# Mutating a minibinder against a DUF6171 family protein

The target was a DUF6171 family protein from Bacillaceae.

Target sequence: MTCRTCQQKKSFTVEEAAALVADQLALEPVLAEEETVSARLAICSACPSLTADHTCAHCGCFVVFRASLPDKRCPYPDGDRWQRL

Starting binder: SRKELKRRLRKAIRILRKQIRIIRKDQNLSRRERRRIKRIVIKEIREVIRFAKKNGYPSEHLERPLRYLEKNDDLSVIIDLYIVLLLMLIHQ

Computed backbone of the complex, before any changes:
């Protein structure tokens, strides 16, 4: 475990973005099952539209957040890449 | 200024949180109510983007979801996204 307080500056890390996303997800009344989320994220990890910030280039959403919402579809323009599930 | 940016961001976050609470409380909102919420959200985000550009702050991460929301009806997920993005900007 490393000391995060030693960073001295208010820089955001990938871990801090993940914590904020998790906080927003905790407010959602219904989440997708873990198996669904894992399958969706596997598809996103292979997708050419996944940015270095772990967002989708099309909607700008963090993929873990969108993939966790059961009613949402993949926003890929040529067709929902999650529909094979 | 940085302080004015943070004040603007906090105002926008308060408005966004109010709107997402309305959506979460009632899953059967009318089309009129959903259009009203969308207009409020778009207005607030455009204001933040305008202010960021005027003051030399990067805004592409704010602009992409706005373009998506203008063409799509993913209101709740985009509101949640903006809350995260604006909080990240406050803490930079």
């Amino acid at each position: 475990m490393t000391c995060r307080t030693c960073q001295q500056k208010k820089s955001f890390t990938v871990e801090e973005a993940a914590a904020l996303v998790a906080d927003q997800l905790a407010l959602e009344p219904v989440l997708a099952e873990e198996e669904t989320v894992s399958a969706r994220l596997a598809i996103c990890s292979a997708c050419p539209s996944l940015t270095a910030d772990h967002t989708c280039a099309h909607c700008g959403c963090f993929v873990v957040f969108r993939a966790s919402l059961p009613d949402k579809r993949c926003p890929y323009p040529d067709g929902d890449r999650w529909q094979r599930l | 200024s940085r302080k004015e940016l943070k004040r603007r961001l906090r105002k926008a976050i308060r408005i966004l949180r109010k709107q997402i609470r309305i959506i979460r409380k009632d899953q059967n909102l009318s089309r009129r109510e959903r259009r009203r919420i969308k207009r409020i959200v778009i207005k607030e985000i455009r204001e933040v983007i305008r202010f960021a550009k005027k003051n030399g702050y990067p805004s592409e991460h704010l602009e992409r979801p706005l373009r998506y929301l203008e063409k799509n009806d993913d209101l709740s997920v985009i509101i949640d996204l903006y809350i995260v993005l604006l909080l990240m900007l406050i803490h930079q």

None of these binders was made or assayed, so all structures and effects on binding are predictions.

## I79T

Binder residue I79, in helix 4, had no steady contact with the target. Replacing it with threonine was predicted to strengthen binding greatly, and this mutant became the running best.

T79 packed against target F65 and hydrogen-bonded to target K72, probably helped by having both a methyl and a hydroxyl group. The binder also shifted, reaching target K9 and K10 but losing a hydrogen bond to D53 and a salt bridge to K72, so the benefit may not have been purely local.

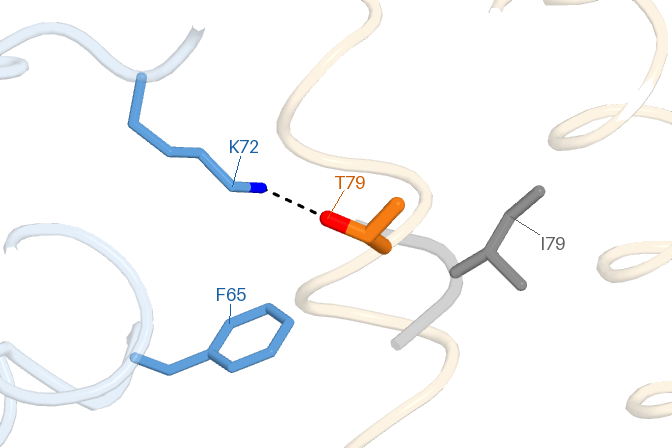
I79T beside target F65 and K72, with the old side chain gray, the new one orange and target residues blue. The close-ups each come from a single predicted structure, whose polar contacts are dashed; the description keeps to bonds found in a majority of the models.

## I83N and L86V

In binder helix 4, I83 lay against target Q24, F62 and F65, and L86 against L20 and Q24. The double mutant was strongly disfavored by the calculation and could not be placed reliably on the target. A polar asparagine may have suited the aromatic surface poorly, or the shorter valine may have fallen short of its partners.

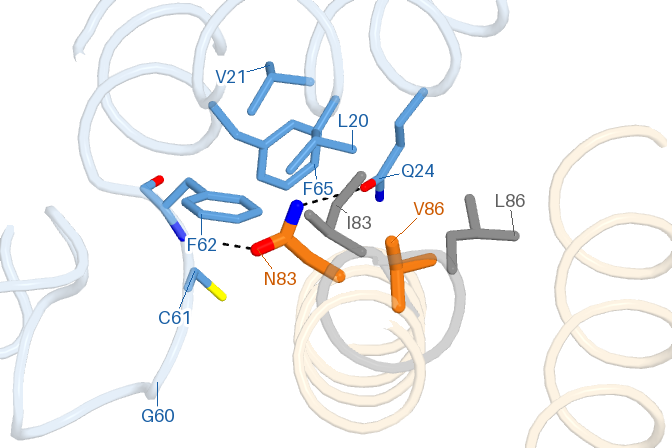
I83N and L86V with target L20, V21, Q24, F62 and F65.

## Y57M and S76K

Binder loop residue Y57 rested on target K9, while S76 in helix 4 touched target K72 and hydrogen-bonded to it through the backbone. Together, the mutations were predicted to be very damaging.

The binder moved, leaving M57 without a steady partner and K76 in a salt bridge with target E28. That new charge pair apparently could not offset the contacts lost around target K9 and K10.

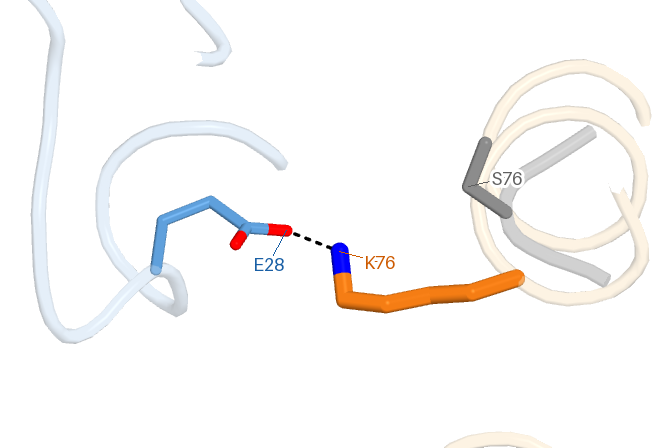
S76K with target E28, the old binder overlaid on the new pose.

## Y68Q and L87G

Y68, in binder helix 3, packed against target C59 and P75; L87, in helix 4, covered F12, A17, L20 and F62. This mutant was predicted to weaken binding severely, and no dependable arrangement emerged. Both mutations removed hydrophobic surface, and glycine also tends to destabilize helices, so either could have been responsible.

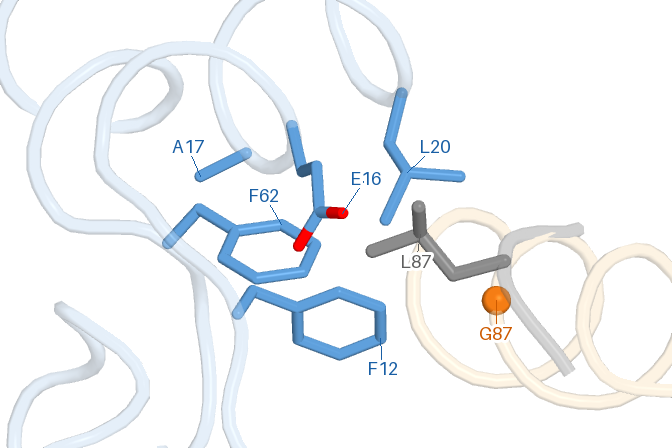
L87G with target F12, E16, A17, L20 and F62.

## I83Y

Here only binder I83 changed, at its site against target Q24, F62 and F65. The calculation strongly disfavored tyrosine and left the binder's position uncertain. The ring was probably too bulky for a site that accommodated a compact, nonpolar side chain.

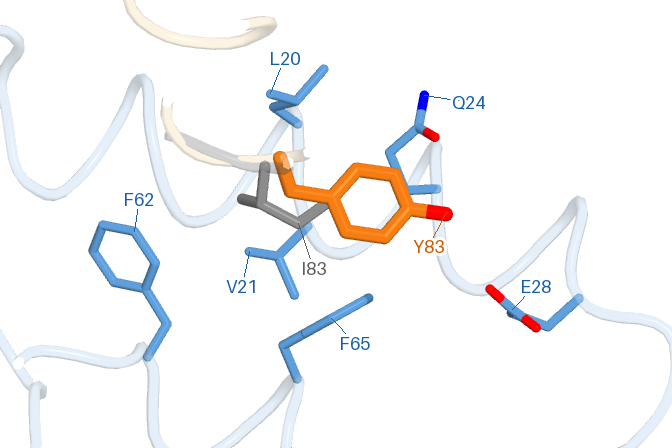
I83Y overlaid on the earlier design's pose, with target L20, V21, Q24, E28, F62 and F65.

## Q19E and N55H

Q19, in binder helix 1, had no lasting target contact, whereas N55 in helix 2 made a backbone hydrogen bond to target K9. The pair of mutations was predicted to be advantageous and joined I79T in the running best.

Neither new residue touched the target steadily, and contacts with target K10 and S11 disappeared. The contacts therefore did not explain the gain, and neither mutation could be credited alone.

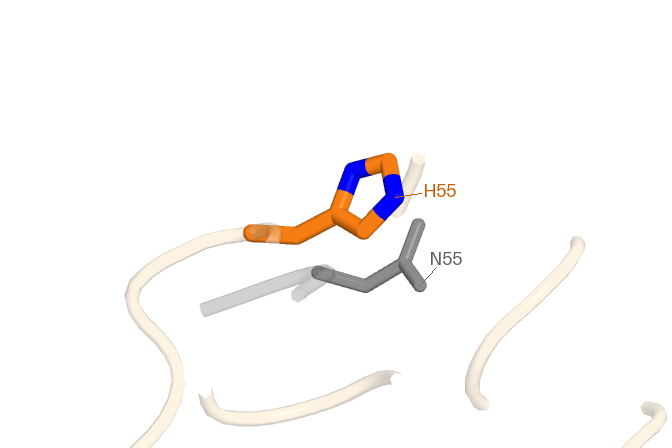
N55H, with no target residue near enough to draw.

## D80A

D80, in binder helix 4, lay against target C61 and F62 and hydrogen-bonded to the F62 backbone. Alanine was predicted to be tolerated, leaving the running best unchanged.

A80 retained only the C61 contact, and binder V77 now touched C61 too. The hydrogen bond seemed dispensable when the replacement was small.

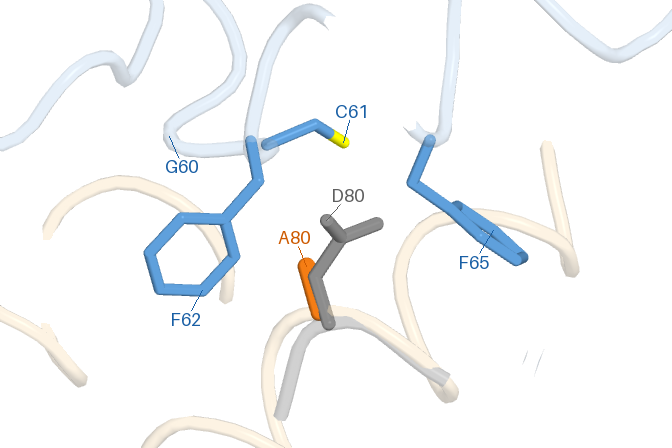
D80A with target G60, C61, F62 and F65.

## R24K and L86M

R24, in binder helix 1, formed a salt bridge with target E28, hydrogen-bonded to Q24 and lay along L27, E28 and P29. Binder L86 touched target L20. The calculation neither favored nor disfavored this mutant, and it was not carried forward.

K24 preserved the arginine's interactions except with P29, and M86 still met L20. Conserving positive charge at one position and hydrophobicity at the other apparently sufficed.

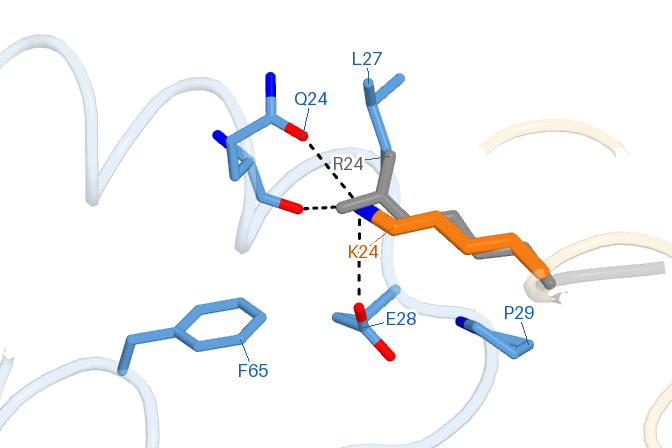
R24K with target Q24, L27, E28, P29 and F65.

## T79Y and D80E

In the running best, T79 packed against target Q24 and F65, while its neighbor D80 met target C61 and F62. Enlarging both was predicted to weaken binding.

Y79 kept F65 and exchanged the Q24 contact for a hydrogen bond to target E28. E80 kept the aspartate's contacts and added F65. Crowding by one or both larger side chains may have outweighed these additions.

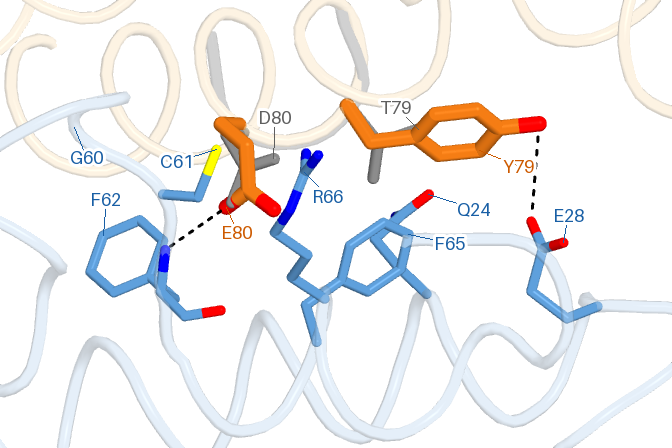
T79Y and D80E with target Q24, E28, C61, F62 and F65.

## R46K

R46, in binder helix 2, had no persistent partner on the target. Although it conserved the charge, lysine was disfavored by the calculation. K46 likewise made no steady contact, and other binder residues gained contacts with target Q8, K9 and K10, so the interface offered no clear explanation.

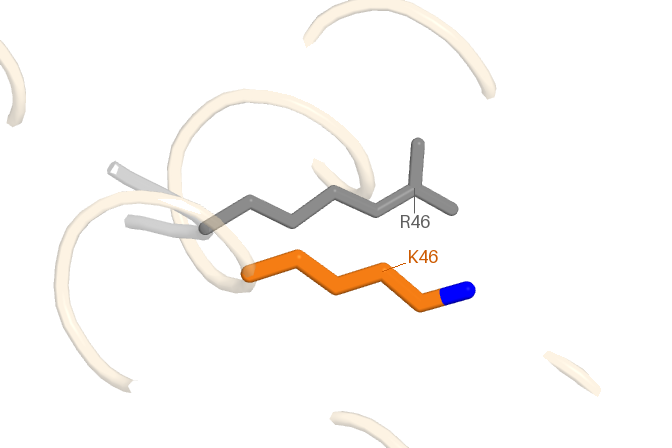
R46K, with no target residue within drawing range.

## D80L

This mutation put leucine where binder D80 met target C61 and F62. It was predicted to be highly damaging.

L80 touched target G60, C61 and F62 but could not make the hydrogen bond, while binder P65 lost target G60 and binder S76 lost target K72. Since alanine had also lacked that bond, bulk pushing the surfaces apart was the likelier cause.

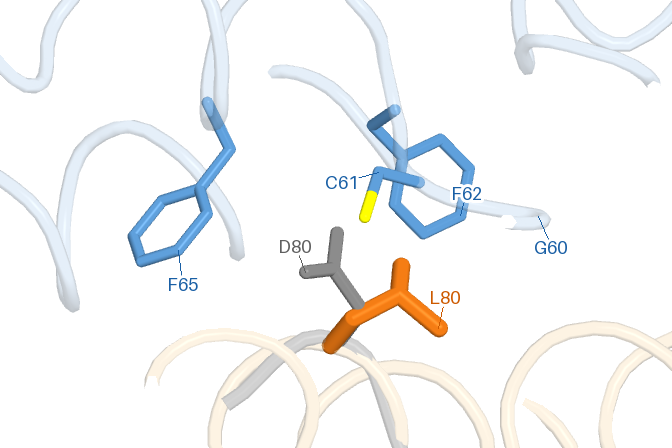
D80L with target G60, C61, F62 and F65.

## R24D

Aspartate reversed the charge of binder R24, which paired with target E28 and also engaged Q24, L27 and P29. A large loss of binding strength was predicted.

D24 held none of these contacts. Unlike lysine, it was probably too short to reach the patch and was repelled by E28.

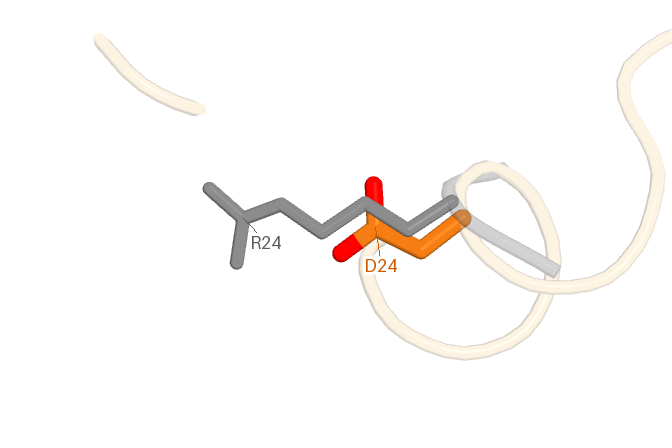
R24D, the old binder overlaid on the new pose, with no target residue close enough to draw.

## L87H

Binder L87 now lay against target F12, E16, A17 and L20. Histidine was predicted to be tolerated but brought no advantage, so leucine stayed.

H87 kept F12 and hydrogen-bonded to target E16. This polar interaction may have compensated for the lost packing against A17 and L20.

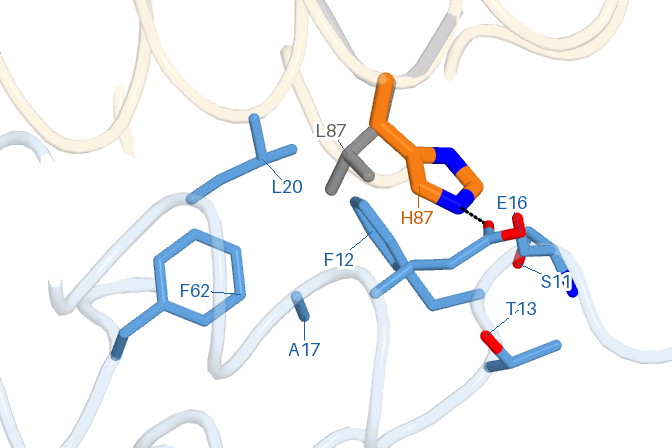
L87H with target F12, E16, A17 and L20.

## S76T and H91N

Binder S76 touched target K72. H91, at the end of helix 4, rested on target S11, F12 and E16 and hydrogen-bonded to E16. Predicted binding was essentially unchanged, and the running best remained.

T76 kept K72 and added target L69. N91 lost F12 but hydrogen-bonded to both E16 and the S11 backbone. Both positions seemed to accept modest polar replacements.

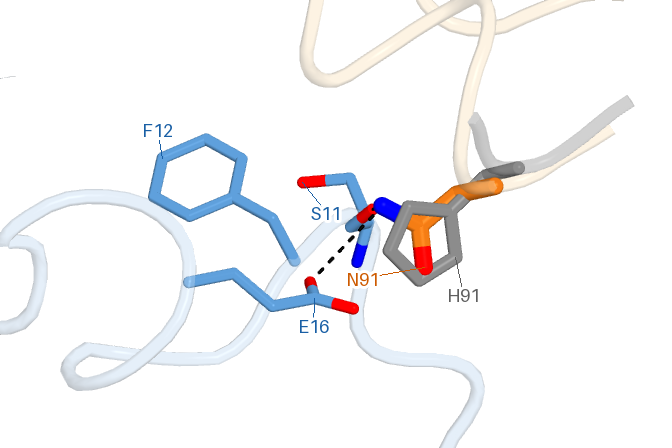
H91N with target S11, F12 and E16.

## Y68I and D74W

Binder Y68 packed against target C59 and P75, and loop residue D74 formed salt bridges with target R66 and K72. The calculation heavily disfavored this mutant and found no trustworthy placement for it. Losing the aromatic ring, the negative charge or both could have unsettled this edge of the interface.

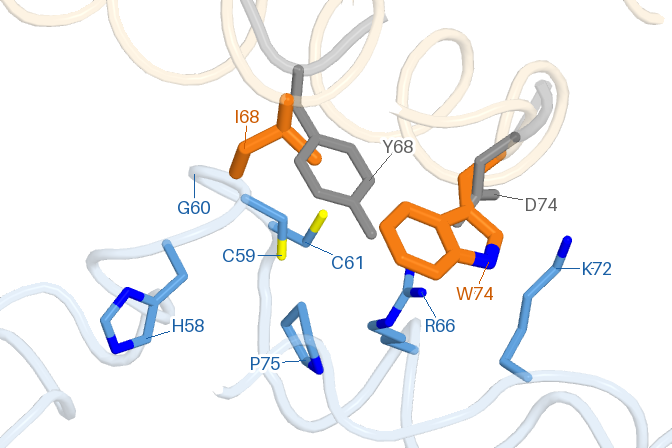
Y68I and D74W overlaid on the earlier design's pose, with target C59, R66, K72 and P75.

## R24Y and D74N

These mutations neutralized two binder charges: R24, paired with target E28, and D74, paired with target R66 and K72. The combination was predicted to weaken binding sharply.

Neither replacement held a steady contact, and the binder shifted, losing packing against target A17, K72 and P75. The missing salt bridges were a likely cause, although their separate contributions were not resolved.

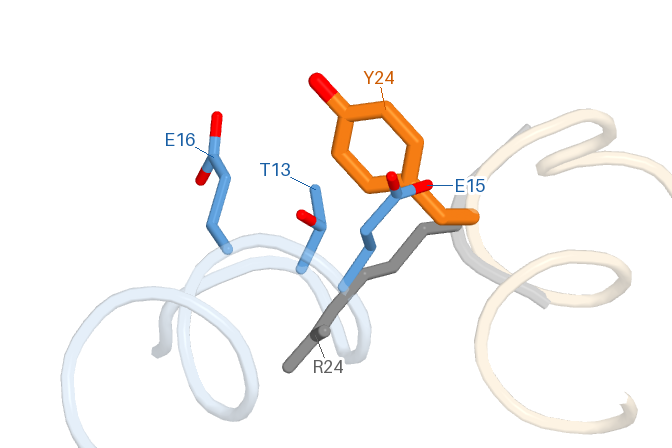
R24Y, the old binder overlaid on the new pose, with target T13, E15 and E16.

## The resulting design

The best design carried Q19E, N55H and I79T. It had a confidently modelled interface and was predicted to bind far better than the starting binder.

Final binder: SRKELKRRLRKAIRILRKEIRIIRKDQNLSRRERRRIKRIVIKEIREVIRFAKKHGYPSEHLERPLRYLEKNDDLSVITDLYIVLLLMLIHQ

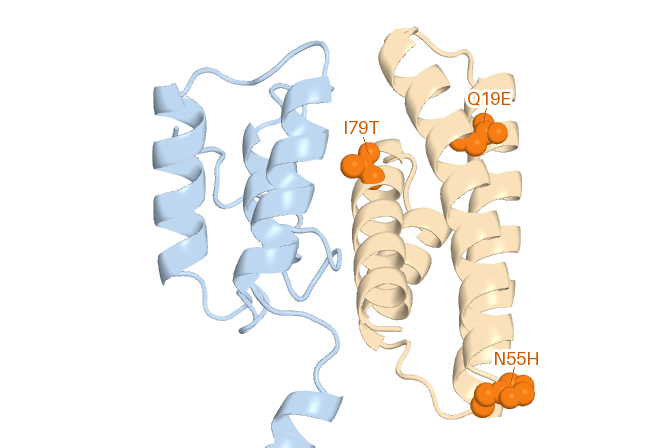
The final complex, with the target pale blue, the binder pale orange and side chains differing from the start as orange spheres.

## What the target wants from a binder

The predictions favored a helix presenting hydrophobic side chains at binder positions 83, 84, 86 and 87 to the target surface around F12, L20, V21 and F62. Isoleucine suited position 83, whereas 87 also accepted histidine. Beside target F65, threonine was much preferred to isoleucine at 79. Position 80 favored something small, either aspartate or alanine.

Around this core, the calculations favored a long, positive side chain at binder position 24, facing target E28. They also supported keeping binder D74 opposite target R66 and K72, and binder Y68 against target C59 and P75, although those two were changed only alongside other mutations. The clearest predicted liabilities were bulky replacements at 80 or 83 and a negative charge at 24.